# Editing a nanobody against an mRNA interferase

The target is an mRNA interferase from the Patescibacteria group: MKPGDIWIVHIPELGTHEQSGVRPAVIVASVTKTIVTIIPCTSNKAALRFPFTLSITPTEKNGLTSTSIALIFHIRAIDTSLLKKKAGELSKKDFASIKKEARKLIG

The starting nanobody, numbered sequentially along its chain: QVQLQESGGGLVQAGGSLRLSCAASERISSIDVMGWFRQGPGKEREFAAAILVRYRVTYYADSVKGRFTISRDNDKNTVYLQMNSLKPDDTAVYYCAAVTEGYYSYGSSLGLTIYWGQGTQVTVSS

Here is the predicted structure of the unmutated complex.
């Protein structure tokens, strides 16, 4: 897996473990061999009202099935064991936009 | 389920100050973002301020930057909006909002839940 990839991930801190309760996430960086920084996505377009969100249009290469909202304010490190399946890869343009927005969190 | 209750709105003269409070029914640690939106007469609801709870990062709309301060009190499960140097243009219903993670399913909006408070009126007279 590499930066700009989209993976299907399971995030266990949601209060329930449902086998259908997984989400797309953008791979931002490898921290260690077992720790990766990700930005989860949602299909809830109302999220765009908040800062640190960006819309991603589905493409054949990125593997998304519908317009997805990158929740940059949810950026977090996770264990790579939570990565279930590679869905695709973002375009260079879309990943650059996400990185630009994420840099604002650092100030 | 998160329930949000705003308080602290009212009538204030231009140049004055108000402090809004938003009490959340669940632990703040389960909430990733809390924020304030406002809706003025004849306008759409617009972003005002947010705090990213996990990173302790605050962010403000340009129209309120330097005048408004968002903060939180972990012990009281409460987020505040300190509004200084108020202008008539700040007149609006102010809504508290919280973003939590929920169930995820393929192609579903269940992975993110946005909770809204009922709103509190702020009126700034000239």
């Amino acid at each position: 897996m590499k930066p700009g990839d989209i993976w299907i991930v399971h995030i266990p801190e949601l209060g329930t473990h449902e086998q259908s309760g997984v989400r797309p996430a953008v791979i931002v960086a490898s921290v260690t061999k077992t720790i990766v920084t990700i930005i989860p996505c949602t299909s809830n377009k109302a999220a765009l009202r908040f800062p640190f969100t960006l819309s991603i249009t589905p493409t054949e290469k990125n593997g998304l099935t519908s317009t997805s909202i990158a929740l940059i304010f949810h950026i977090r490190a996770i264990d790579t064991s939570l990565l279930k399946k590679k869905a695709g890869e973002l375009s260079k343009k879309d990943f650059a936009s996400i990185k630009k927005e994420a840099r604002k969190l650092i100030g | 389920q998160v329930q949000l209750q705003e308080s602290g709105g009212g009538l204030v003269q231009a140049g004055g100050s108000l402090r809004l409070s938003c009490a959340a029914s669940e632990r703040i640690s389960s909430i990733d973002v809390m924020g304030w939106f406002r809706q003025g007469p004849g306008k759409e609801r617009e972003f005002a301020a947010a705090i990213l709870v996990r990173y302790r990062v605050t962010y403000y709309a340009d129209s309120v930057k330097g005048r408004f301060t968002i903060s939180r009190d972990n012990d009281k499960n409460t987020v505040y909006l300190q509004m200084n140097s108020l202008k008539p243009d700040d007149t609006a219903v102010y809504y508290c909002a919280a973003v939590t993670e929920g169930y995820y399913s393929y192609g579903s909006s269940l992975g993110l839940t946005i909770y809204w408070g009922q709103g509190t009126q702020v009126t700034v007279s000239s």

Every structure and binding outcome here is a computational prediction, and none comes from an experiment.

## CDR2 and the start of CDR3

Round 1. Binder Y55 rests against target I75 and hydrogen-bonds to its backbone. Does Y55F tend to improve or spoil binding?

Result: It improves predicted binding and becomes the reference, the design that the next edits build on. F55 keeps target I75 and adds L105, while binder R54 takes over the backbone hydrogen bond. The hydroxyl is probably dispensable on this nonpolar patch.

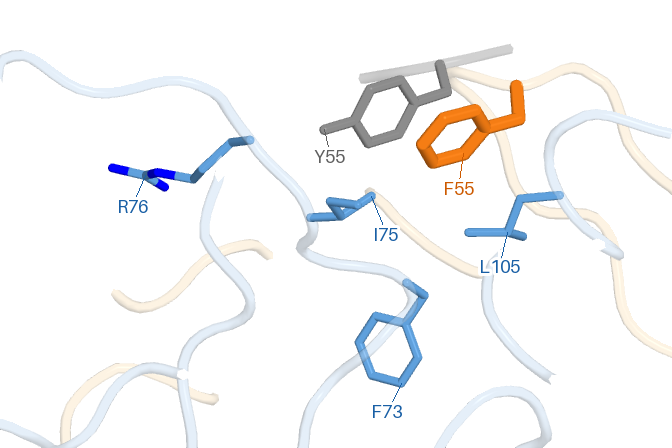
Y55F beside target F73, I75, R76 and L105, with the old side chain gray, the new one orange and target residues blue. The close-ups each come from a single predicted structure, whose polar contacts are dashed; some don't hold up in repeat predictions, and the text doesn't count them.

Round 2. Binder E101, in CDR3, forms a salt bridge with target R76. True or false: E101V makes the nanobody a weaker binder?

Result: False. Predicted binding is far stronger, and the edit is kept. V101 lies against target F73 and H74, and binder V57 now reaches target F52 and L105. Covering these rings seems worth more than the charge pair.

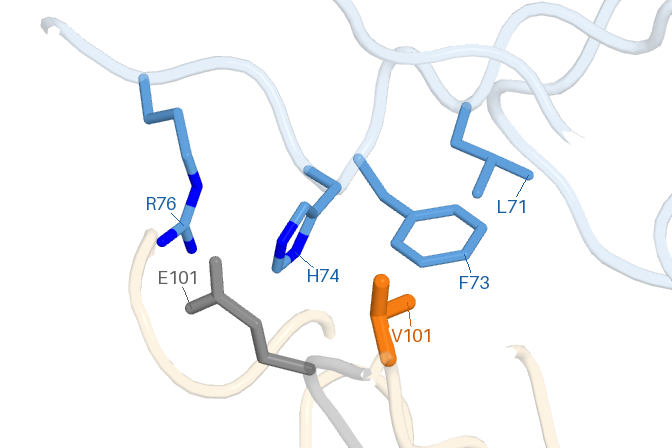
E101V with target L71, F73, H74 and R76.

Round 3. Binder V101 touches target F73 and H74, while binder G102 has no lasting contact. Consider V101Y with G102T. Does the pair raise, lower or preserve binding?

Result: It raises predicted binding, and both edits carry forward. Y101 spans target P40, L71 and H74, while T102 only grazes target R23. Binder Y103 gains target V9, and binder Y104 gains target L14, although CDR3 loses hydrogen bonds to target R76 and N44. Broader nonpolar contact may explain the gain, but neither edit can be credited alone.

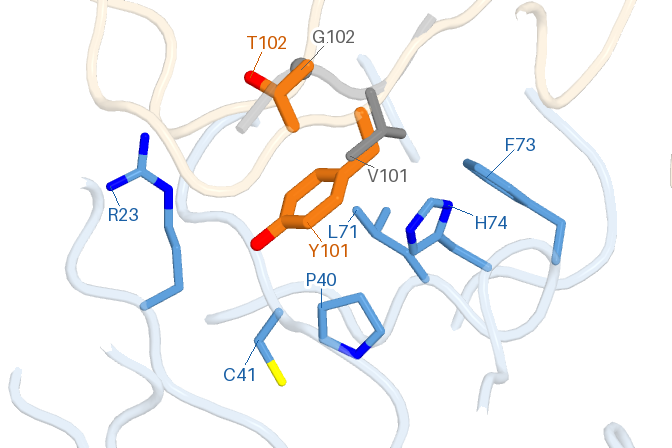
V101Y and G102T near target R23, P40, L71, F73 and H74.

## The body of CDR3

Round 4. Binder Y103 covers target V9, I11 and I38, and binder L112 sits among target T42, N44, A47 and L71. Which binds more tightly, the reference or a variant with Y103D and L112F?

Result: The reference does, by a large predicted margin. D103 only skims target R76, and F112 meets target A47, F50, L71 and F73. The nanobody shifts, and its Y101 leaves target P40 and L71. Either edit could be responsible.

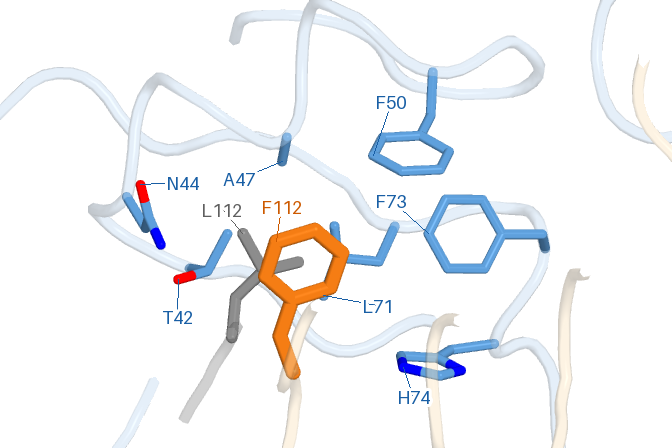
L112F among target T42, N44, A47, F50, L71 and F73.

Round 5. Y103D alone replaces the ring that lies on target V9, I11 and I38. Is complex formation favoured or disfavoured?

Result: Strongly disfavoured in the model. D103 forms salt bridges with target R23 and R76 and touches I11 and E13, but gives up V9 and I38. In this version of the loop, charge pairs apparently cannot repay the lost hydrophobic cover.

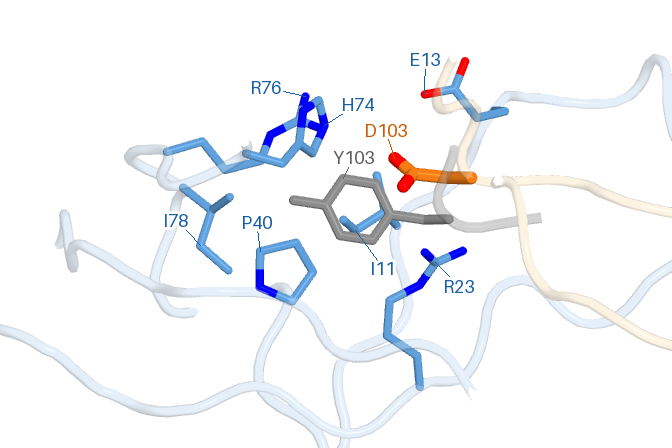
Y103D with target I11, E13, R23 and R76.

Round 6. Binder G111 just brushes target R23. What is the binding outcome of G111D?

Result: A predicted reduction. D111 contacts target T42 and hydrogen-bonds to it, but binder Y103 loses target V9 and binder Y104 loses target L14. Glycine may allow a loop shape that aspartate disturbs.

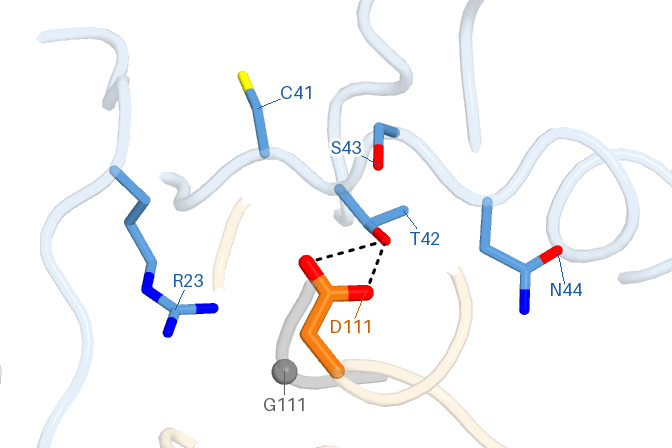
G111D beside target R23, C41, T42, S43 and N44.

Round 7. Binder Y104 leans on target L14. Would you expect Y104H to improve or spoil binding?

Result: It is predicted to do neither, so the reference stands. H104 makes only glancing contact with target I11, and the backbone of binder T102 gains a hydrogen bond to target R23. The contact with target L14 appears minor or easily compensated.

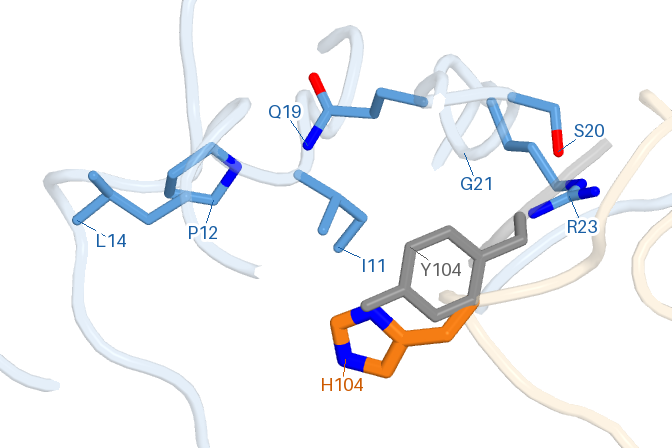
Y104H near target I11, P12, L14 and R23.

## CDR2 and CDR3 side by side

Round 8. Binder R54 hydrogen-bonds to the backbone of target I75, and binder G111 lightly touches target R23. True or false: R54I with G111T weakens binding?

Result: True. Predicted binding is far weaker, and the nanobody cannot be placed reliably enough to read its contacts. An isoleucine side chain cannot donate that hydrogen bond, and threonine restricts the backbone more than glycine does, so either edit might contribute.

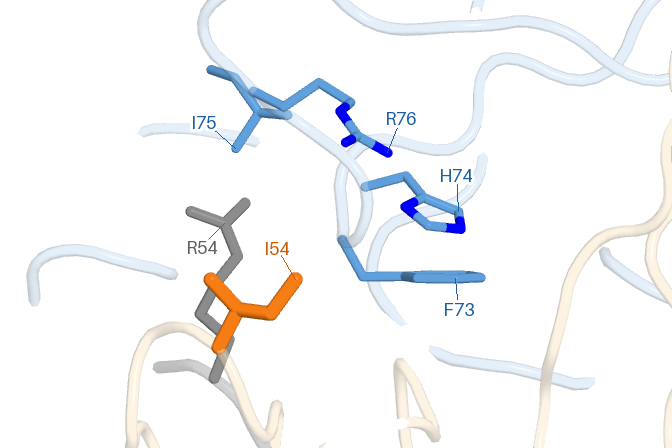
R54I with target F73, H74, I75 and R76.

Round 9. Binder S109 has only a faint contact with target R23. Does S109G raise, lower or preserve binding?

Result: It preserves predicted binding and is not kept. G109 is just as loosely engaged, now near target T42 and N44, which suggests that the serine contributes little.

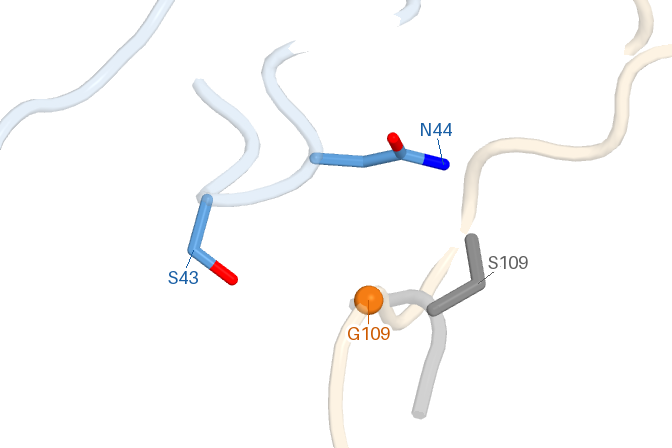
S109G beside target S43 and N44.

Round 10. Binder L52 touches target F52 and F73, binder Y101 touches target P40, L71 and H74, and binder Y103 covers target V9, I11 and I38. Compare the reference with a variant carrying L52I, Y101V and Y103D: which binds more tightly?

Result: The variant is predicted to, and it becomes the reference. I52 keeps both rings and adds target L105, V101 sits on target L71, F73 and H74, and D103 forms a salt bridge with target R76. Binder Y104 leaves target L14 and now covers V9, I11, R23, I38 and P40.

This may be why Y103D, so costly alone, is acceptable here: the neighbouring tyrosine takes over the vacated hydrophobic patch. The gain belongs to the three edits together.

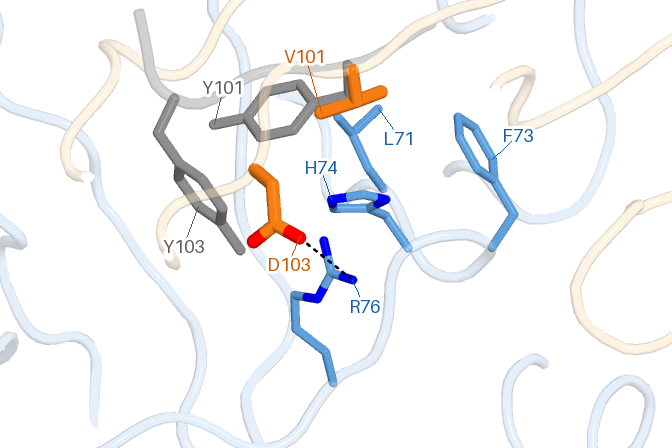
Y103D and Y101V near target L71, F73, H74 and R76, with the old binder laid onto the new pose.

Round 11. Binder V57 lies against target F52 and L105. Does V57K favour or disfavour complex formation?

Result: Neither, according to the prediction, and valine stays. K57 keeps both contacts, probably through the nonpolar stem of its side chain. It adds a hydrogen bond to the backbone of target K104, with no evident benefit.

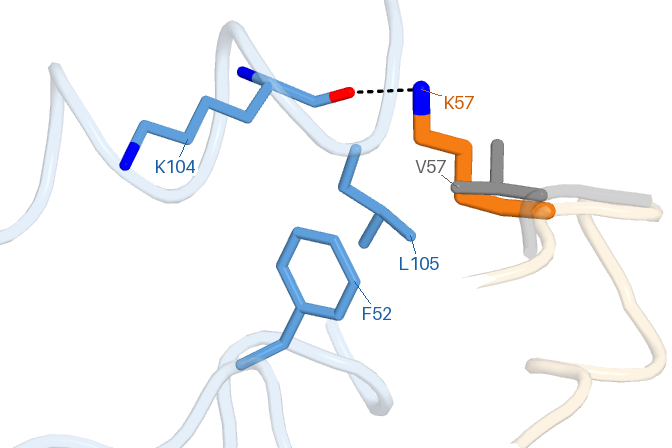
V57K with target F52, K104 and L105.

Round 12. Binder F55 rests on target I75 and L105. Binder G107 skims target I11, P12 and L14, and binder L110 skims target I11 and R23. What happens to binding with F55T, G107E and L110P?

Result: A large predicted reduction. Neither T55 nor E107 holds a contact, although the backbone of P110 hydrogen-bonds to target R23. Binder I52 loses target L105, and binder Y59 loses target F52. A loosened CDR2 is a plausible cause, but the edits are not separated.

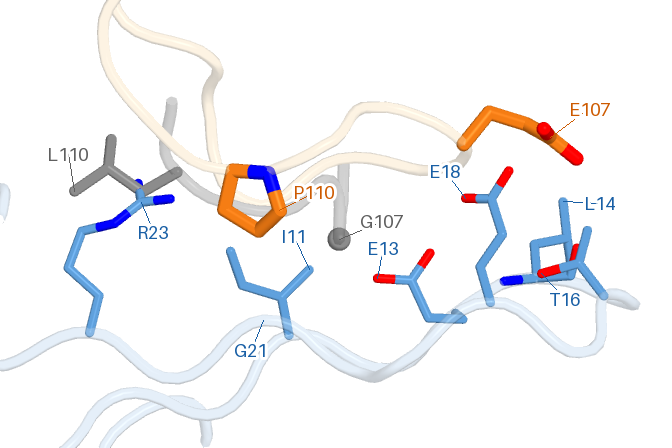
L110P and G107E near target I11, E13, L14 and R23.

## The hydrophobic patches and their rim

Round 13. Binder L112 contacts target T42, A47 and L71, and its backbone hydrogen-bonds to target N44. Does L112F tend to improve or spoil binding?

Result: It seems to do neither in the model, and leucine stays. F112 fits against target N44, A47, L71 and F73, and binder S105 gains a hydrogen bond to target R23. The site apparently accepts either hydrophobic side chain, consistent with Y103D being the main problem in round 4.

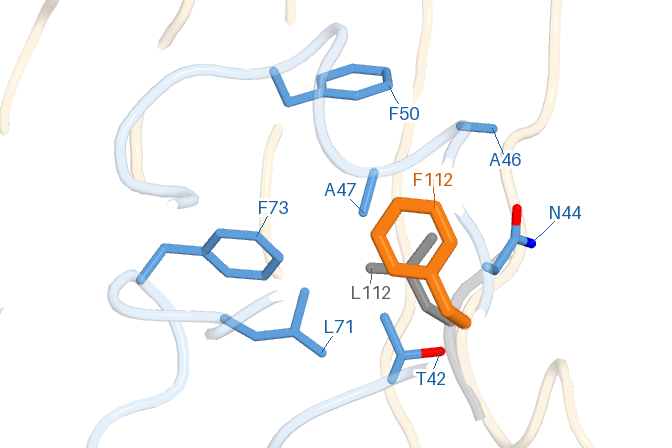
L112F among target T42, N44, A47, L71 and F73.

Round 14. Binder F55 touches target I75 and L105, binder V101 touches target L71, F73 and H74, and binder D103 pairs with target R76. True or false: F55M, V101Y and D103T together weaken binding?

Result: True, and the predicted loss is large. M55 keeps the same partners, Y101 meets target P40, L71 and H74, and T103 trades the salt bridge for contact with target I11 and a hydrogen bond to E13. The nanobody shifts, parting its D32 from target F73 and its I52 from target L105. Y101 may work well only alongside Y103, although F55M could also contribute.

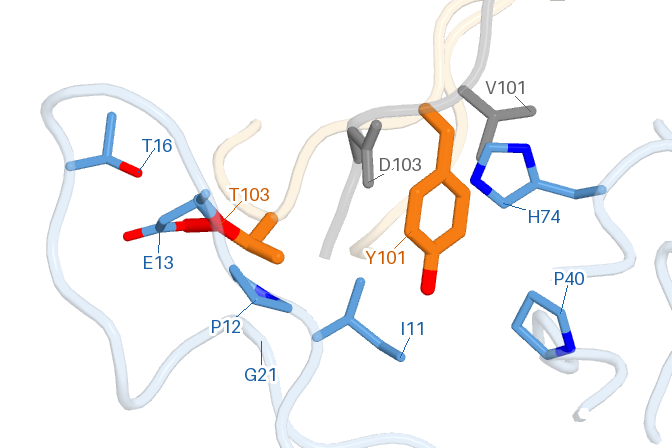
V101Y and D103T near target I11, E13, P40 and H74.

Round 15. Binder G107 grazes target I11, P12 and L14, while binder L112 lies on target T42, A47 and L71. Consider G107L with L112F. Is binding raised, lowered or preserved?

Result: Preserved, as modelled, and the reference is unchanged. L107 finds no stable partner, while F112 keeps those contacts and also lies against target N44 and F73. Extra hydrophobic bulk at 107 presumably adds little because it stays off the target.

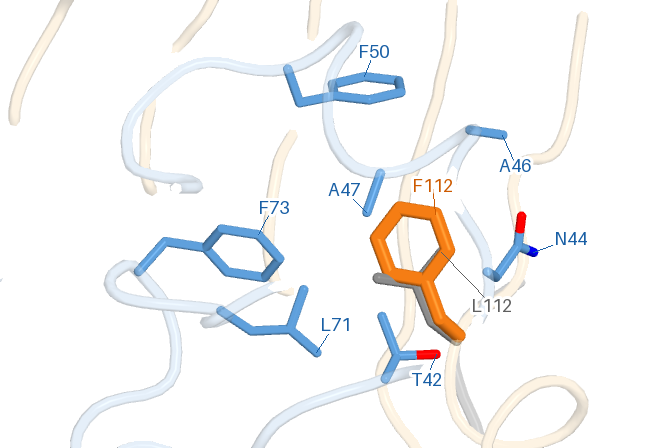
L112F with target T42, N44, A46, A47, F50, L71 and F73.

Round 16. In this reference, binder S109 has no persistent contact. Which binds more tightly, the S109G variant or the reference?

Result: Neither; they are predicted to be equivalent, and serine stays. G109 also sits clear of the target, and binder L112 loses target T42 at no apparent cost.

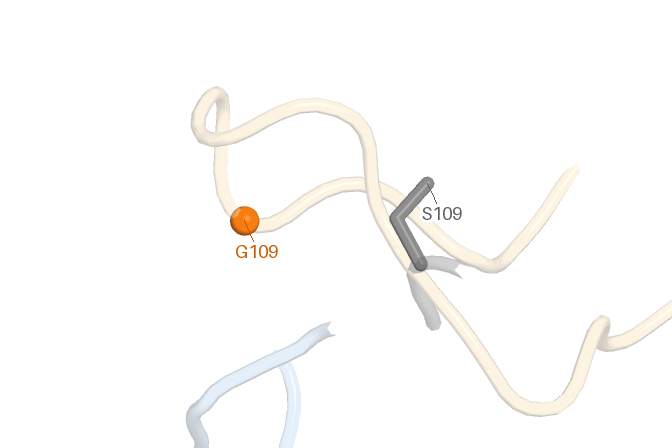
S109G with the old binder laid onto the new pose and no target residue close enough to draw.

Round 17. Binder F55 covers target I75 and L105, while binder G107 and L110 lightly touch the surface around target I11. Is complex formation favoured or disfavoured by F55R, G107E and L110N?

Result: Disfavoured, by prediction. R55 retains only target L105, and neither E107 nor N110 settles on the target. The nanobody moves, and its R54 loses the hydrogen bond to the backbone of target I75. A charge at 55 probably suits this nonpolar patch poorly, though the other edits may share the blame.

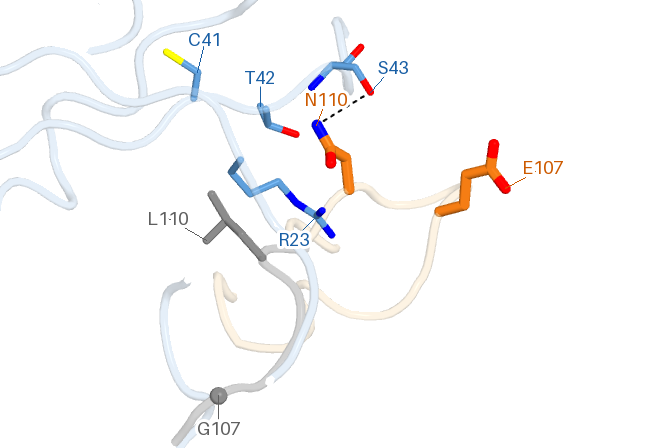
L110N and G107E with target R23, C41, T42 and S43, the old binder laid onto the new pose.

Round 18. S109R puts a long, charged side chain in place of a binder serine with no regular partner. What is the binding outcome?

Result: No meaningful predicted shift, and the edit is dropped. R109 finds no partner either, and binder L112 loses target T42. The position probably faces solvent.

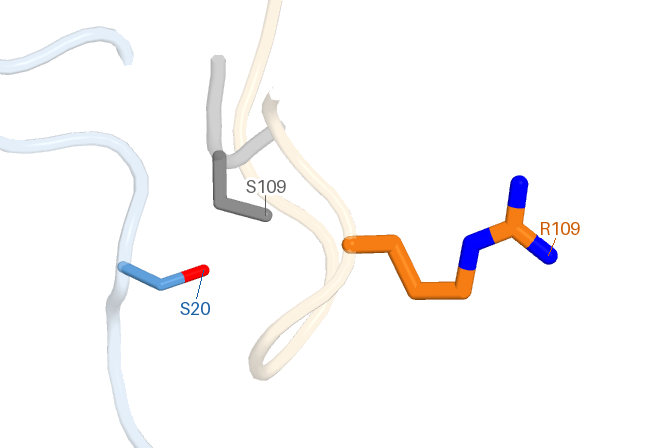
S109R near target S20, with the old binder laid onto the new pose.

Round 19. Binder V57 touches target F52 and L105, binder S108 brushes target I11, and binder L112 sits on target T42, A47 and L71. Do V57F, S108E and L112K together improve or spoil binding?

Result: They badly spoil predicted binding. F57 keeps both partners and E108 grazes target S43, but K112 holds no contact. The nanobody shifts, its V101 loses target F73, and its D103 loses the salt bridge to target R76. Lysine at a largely hydrophobic site is the likeliest cause, although it is not tested alone.

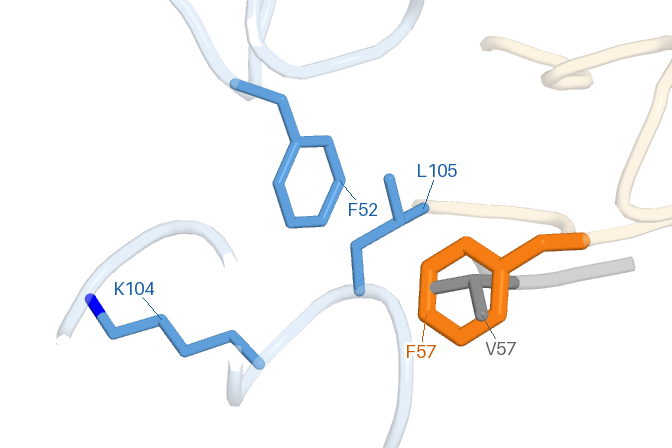
V57F with target F52, K104 and L105.

## The interface as a whole

The best design comes from round 10 and is predicted to bind far better than the start. It carries L52I, Y55F, E101V, G102T and Y103D: QVQLQESGGGLVQAGGSLRLSCAASERISSIDVMGWFRQGPGKEREFAAAIIVRFRVTYYADSVKGRFTISRDNDKNTVYLQMNSLKPDDTAVYYCAAVTVTDYSYGSSLGLTIYWGQGTQVTVSS

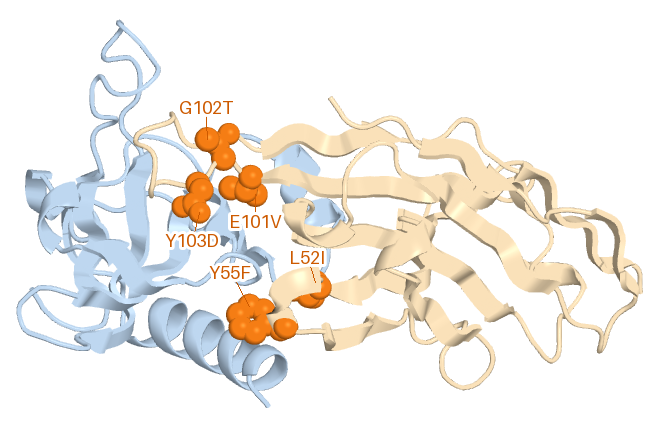
The final complex, with the target pale blue, the binder pale orange and side chains that differ from the start as orange spheres.

The predictions favour a broad hydrophobic face over target F50, P51, F52 and F73. Binder V33, F37, F47, A50, Y59, A97, V99 and I114 supply much of it, though none is tested by an edit. In CDR2, they favour phenylalanine at 55 against target I75 and L105, supported by an aliphatic residue at 52 and a side chain with a nonpolar stem at 57.

In CDR3, they favour a nonpolar contact at 101 over glutamate, leucine or phenylalanine at 112, and a tyrosine, from either 103 or 104, over target V9, I11 and I38. Aspartate at 103 is favoured only in the company of binder I52 and V101, where it pairs with target R76. Hydrogen bonds from binder D32 to target H74 and from binder R54 to the backbone of target I75 border this core, while binder position 109 accepts small or large residues.

The changes to avoid are those that uncover the patch around target V9 or replace binder G111. On the weaker evidence of combined edits, the predictions also disfavour losing binder R54, a polar or charged residue at 55, and lysine at 112. On this target, a new hydrogen bond or salt bridge does not appear to make up for losing a major hydrophobic contact.